Client: The target is the flagellar protein FliT from Ignavibacteria. Its largely helical site mixes acidic and basic side chains with exposed hydrophobic ones. How does a nanobody cover the greasy parts while satisfying the charges beside them?

The target sequence is: MLEEFIKNISLLLDDVINCLNDLNEDNFDELYPRVVIDMKEVHAIKQMLQSKYNGDDLMIFNIELLEKTKLIQTKFDNIIEYKEKEQADILMQLQKMQNNRKLANYR

The starting nanobody is: QVQLQESGGGLVQAGGSLRLSCAASGSLSGPIRTGWYRQAPGKQREFVAISSGENAELAGSVKGRFTISRDNAKNTVYLQMNSLEPEDTAVYYCNVKQNGRDYWGQGTQVTVSA

Consultant: We can compare variants one at a time with the running best. All structures and binding outcomes here are computed predictions, with no assay behind them. Numbering runs sequentially along each chain, without an antibody scheme, and every swap is in the binder.

Client: The first variant combines I50->V, S52->K and N55->H in CDR2. All three original residues rest on target I37, with I50 also touching target P33 and R34, and N55 target K40.

Consultant: Predicted binding is weaker, so the starting design stays. The variant has no reliable placement. Trimming one side chain and enlarging two may spoil the fit around target I37, but no single swap can be blamed.

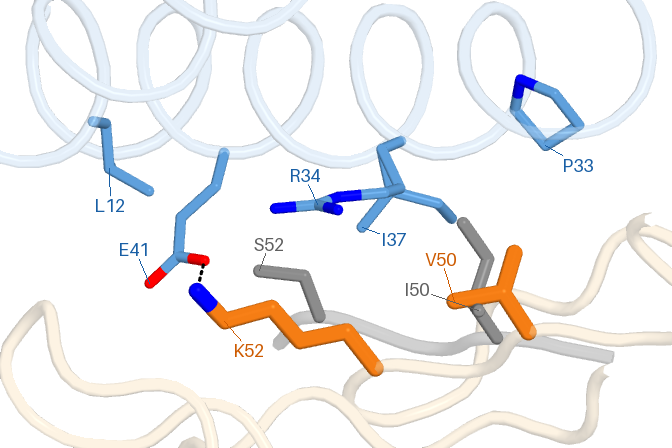
S52->K and I50->V near target P33, R34, I37 and E41, with old side chains gray, new ones orange and target residues blue. The close-ups each come from a single predicted structure, whose polar contacts are dashed; a bond that most other predictions lack is treated as absent in the text.

Client: What about E57->A? This CDR2 glutamate forms a salt bridge with target K40 and lies against target V36 and I37.

Consultant: The calculation disfavors it and settles on no clear pose. Alanine has neither the charge nor the reach of glutamate, so it probably gives up both the ion pair and some packing.

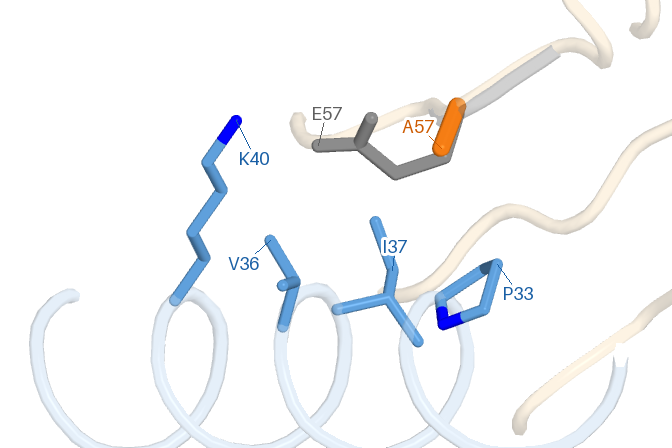
E57->A, laid onto the earlier design's pose, with target V36, I37 and K40.

Client: In CDR1, P31 touches target N8 and L12. How does P31->V fare?

Consultant: Predicted binding is about the same, and proline is kept. The pose is too uncertain to show what valine touches, though one small nonpolar residue may simply stand in for another.

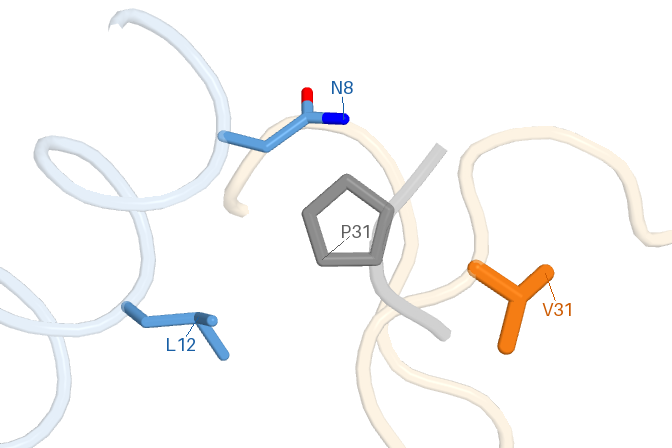
P31->V, laid onto the earlier design's pose, with target N8 and L12.

Client: R33 in CDR1 makes salt bridges with target D15 and D38 and packs against target R34 and I37, although R34 shares its charge. What does R33->D do?

Consultant: It is predicted to impair binding, and no dependable pose emerges. The reversal would put a negative charge beside two target aspartates, which likely costs more than any attraction to target R34 repays.

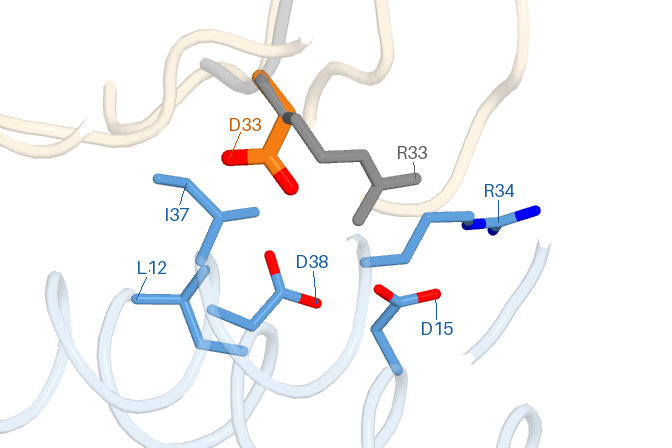
R33->D, laid onto the earlier design's pose, with target D15, R34, I37 and D38.

Client: K97 in CDR3 also pairs with target D15 and sits near the positive target R34. What happens with K97->Y?

Consultant: Predicted binding is stronger, and this becomes the running best. Tyrosine lies against target D15 without the salt bridge. Elsewhere, binder P31 trades target L12 for E41, binder Y37 reaches target E30, and binder I50 leaves target R34. The gain may come from removing repulsion with R34 and adding a broad ring, while binder R33 remains available to pair with D15.

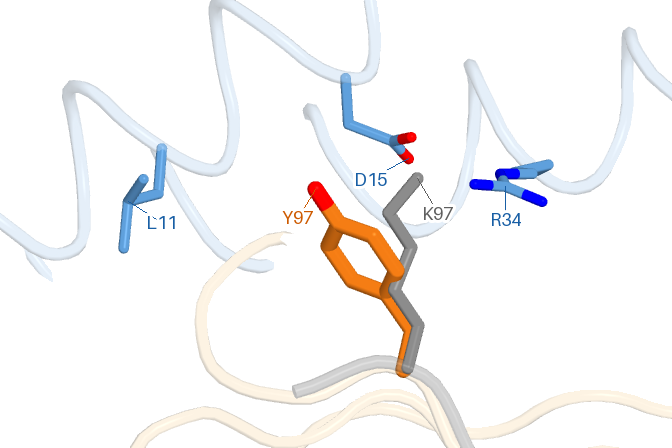
K97->Y with target L11, D15 and R34.

Client: With Y97 in place, D102 in CDR3 has a salt bridge to target R34. How about D102->N?

Consultant: That variant is inferior by the score. Asparagine only grazes target R34, and binder P31 and S52 lose their contacts with target E41. Since the amide has nearly the shape of aspartate, the missing charge is the likely cause.

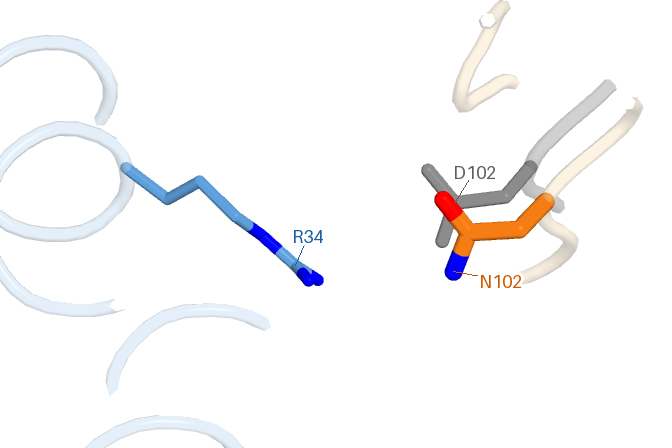
D102->N with target R34.

Client: And D102->A, at the same salt bridge?

Consultant: Predicted binding is much weaker, with no trustworthy placement. Alanine cannot even offer the target arginine a side-chain hydrogen bond, which may explain the larger loss.

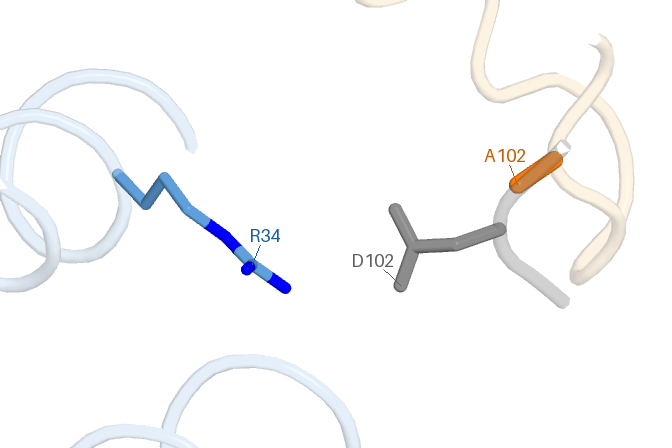
D102->A with target R34.

Client: S51 in CDR2 just brushes target I37. What comes of S51->T?

Consultant: The score hardly distinguishes them, so serine stays. Threonine is just as marginal a contact. Binder P31 picks up target L12 and binder N55 picks up target I37, apparently with little benefit.

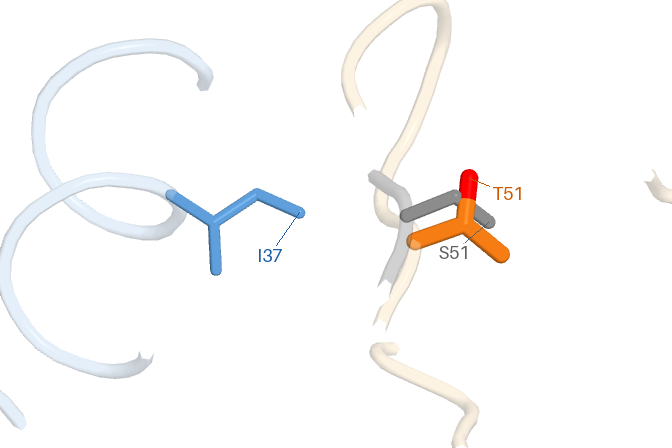
S51->T with target I37.

Client: D102->Q puts a longer amide in place of the aspartate paired with target R34. What is the result?

Consultant: It is disfavored by the calculation. Glutamine scarcely reaches R34. Some packing appears elsewhere, but binder R45 loses its salt bridge to target E30, and binder S52 its hydrogen bond to target E41. Extra length does not seem to replace the negative charge.

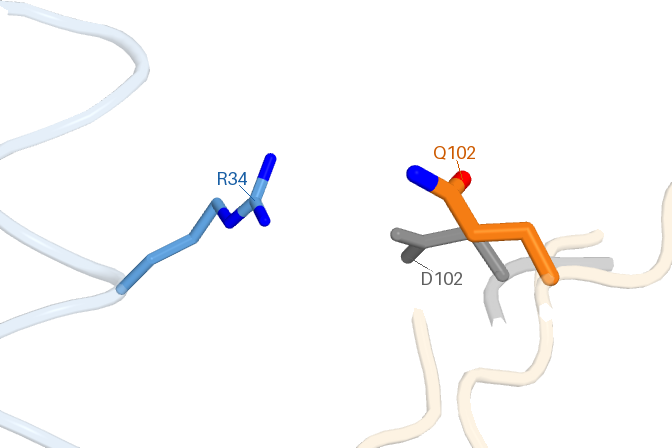
D102->Q with target R34.

Client: What about R33->E, replacing the arginine that bridges target D15 and D38?

Consultant: This is predicted to impair binding severely, and the pose is unresolved. As with aspartate, the likely trouble is an acid facing two acids. The running best still carries only K97->Y.

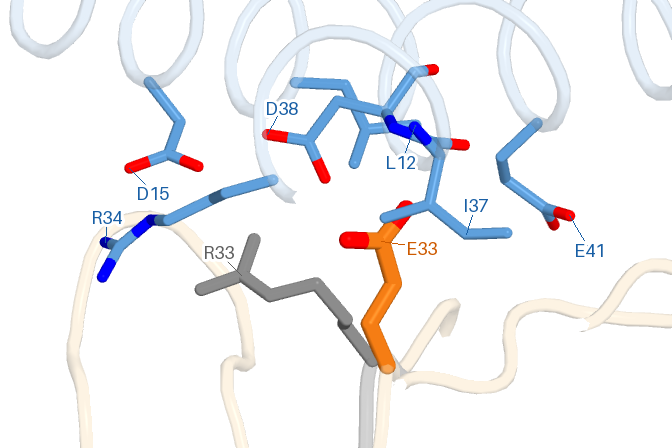
R33->E, laid onto the earlier design's pose, with target D15, R34, D38 and E41.

Client: N55 in CDR2 now leans on target K40. How does N55->S compare?

Consultant: Predicted binding is essentially unchanged, and asparagine stays. Serine keeps the contact with K40, while binder E57 slips off target I37. The amide appears to contribute nothing special in this pose.

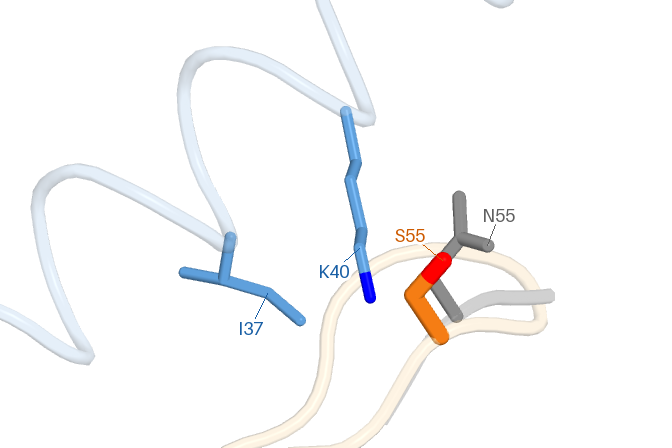
N55->S with target I37 and K40.

Client: The next variant joins G30->N and I32->L in CDR1 with E54->L in CDR2. None of the three original residues has a steady contact with the target.

Consultant: The calculation favors it, making it the new running best. The pose shifts. Binder L32 packs against target N8, L11 and L12, while binder L54 covers target E41, A44 and I45 and hydrogen-bonds to E41 through its backbone. Binder N30 only skims target E4. Framework Q44 gains target E25 and D26, whereas binder P31 leaves target N8 and E41.

The leucines plausibly bury two hydrophobic patches, and losing binder E54 may ease repulsion from target E41. Because the swaps come together, none can take the credit alone.

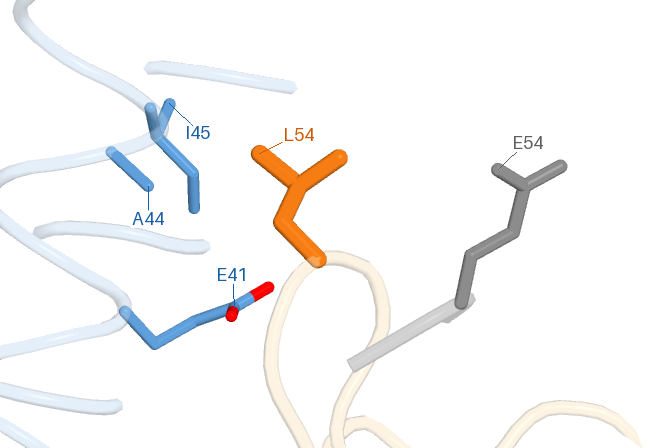
E54->L with target E41, A44 and I45, the old binder laid onto the new pose.

Client: On that background come R33->K, I50->V and L54->T. R33 bridges target D15 and D38, I50 rests on target I37, and L54 covers target E41, A44 and I45.

Consultant: Predicted binding is weaker, so none is carried forward. Lysine keeps both salt bridges and valine still touches I37, but threonine makes no lasting contact. Binder L32 also loses target N8 and L12, which binder P31 takes over. Reduced leucine packing is a reasonable explanation, though the three effects cannot be separated.

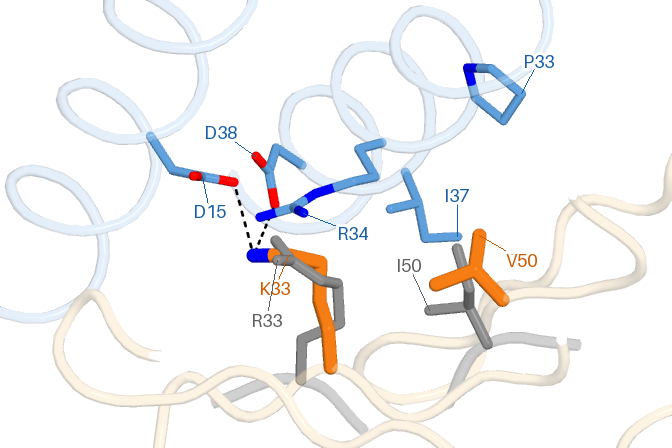
R33->K and I50->V with target D15, R34, I37 and D38.

Client: S52 in CDR2 lies against target E41 and hydrogen-bonds to it. What does S52->G do?

Consultant: The two are about level by the score, and serine is retained. Glycine has only faint contact with target I37 and E41, and binder L54 loses its packing against target E41 and I45. The contacts do not explain why this costs so little, which is a reason for caution about crediting any one of them.

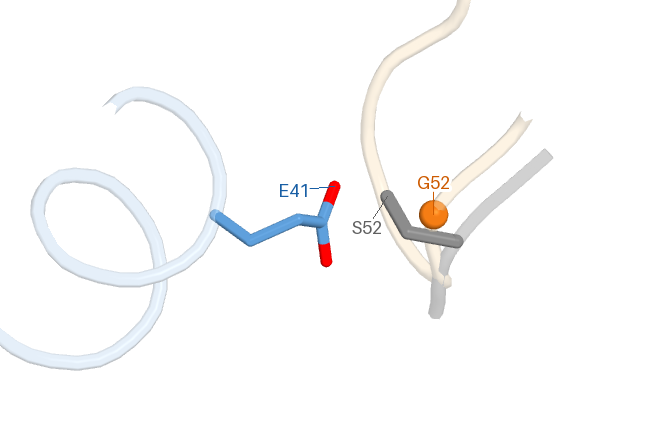
S52->G with target E41.

Client: In the current pose, N55 touches target K40 and hydrogen-bonds to target E41 through both side chain and backbone. What about N55->V?

Consultant: It is predicted to improve binding and becomes the running best. Valine keeps the backbone hydrogen bond and packs against both K40 and E41. Binder Q44 gains target N27, while binder Y37 leaves target R34 and binder R45 loses some packing on target E30.

Lysine and glutamate have nonpolar stems, and covering those may be worth more than an exposed hydrogen bond. That would fit serine bringing no gain here, although it was compared in the earlier pose.

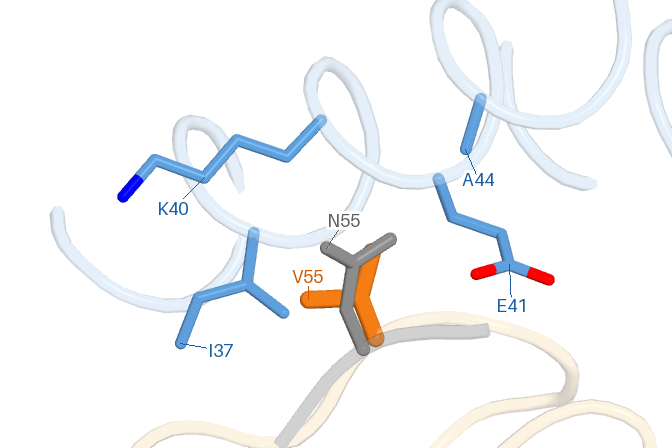
N55->V with target I37, K40, E41 and A44.

Client: Now take G53->N, Y97->G and D102->N together. The backbone of G53 in CDR2 hydrogen-bonds to target E41. Y97 packs against target L11 and D15 and hydrogen-bonds to the L11 backbone. D102 pairs with target R34, though it is also near the like-charged target D15.

Consultant: This variant is far inferior by the score and is dropped. Binder N53 hardly meets E41, G97 has no stable contact, and N102 holds R34 with just a hydrogen bond. Binder Q44 also loses its contacts with target N27, F28 and D29. D102->N is already disfavored alone on an earlier background, and losing the ring and the backbone bond probably adds to the damage.

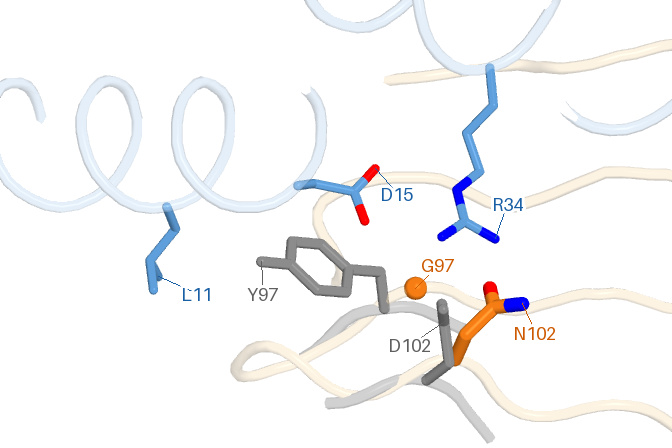
Y97->G and D102->N with target L11, D15 and R34.

Client: Which design is best overall?

Consultant: The one carrying G30->N, I32->L, E54->L, N55->V and K97->Y. Its predicted binding is far stronger than that of the start, and its modelled interface is moderately confident.

Its sequence is: QVQLQESGGGLVQAGGSLRLSCAASGSLSNPLRTGWYRQAPGKQREFVAISSGLVAELAGSVKGRFTISRDNAKNTVYLQMNSLEPEDTAVYYCNVYQNGRDYWGQGTQVTVSA

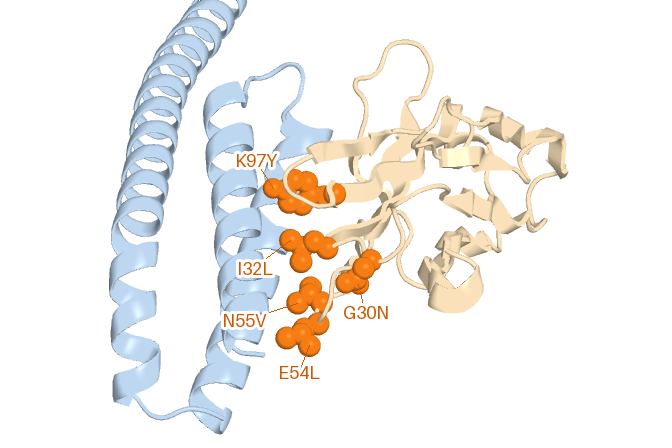
The whole final complex, with the target pale blue, the binder pale orange and side chains that differ from the start as orange spheres.

Client: So what does this target want from a binder?

Consultant: The predictions favor a few well-placed charges flanked by nonpolar packing. The charges are a positive residue at binder 33 for target D15 and D38, aspartate at 102 for target R34, and glutamate at 57 for target K40. For packing, they favor tyrosine over lysine at 97, against target L11 and D15, and valine at 55, against target K40 and E41. Leucines at 32 and 54, supported only as part of a group, cover target L11 and L12 and target A44 and I45.

In the model, binder F47 and I50 cover target I37, and the backbone of binder 53 to 55 holds target E41. Framework residues 44 to 47 meet the target stretch from E25 to E30, although no swap tests them. Binder 31, 51 and 52 each tolerate the single swap tried there.

The calculation argues against an acid at binder 33, a neutral residue at 102 and alanine at 57. Shrinking L54 or Y97 also looks risky, though that evidence comes only from combined swaps.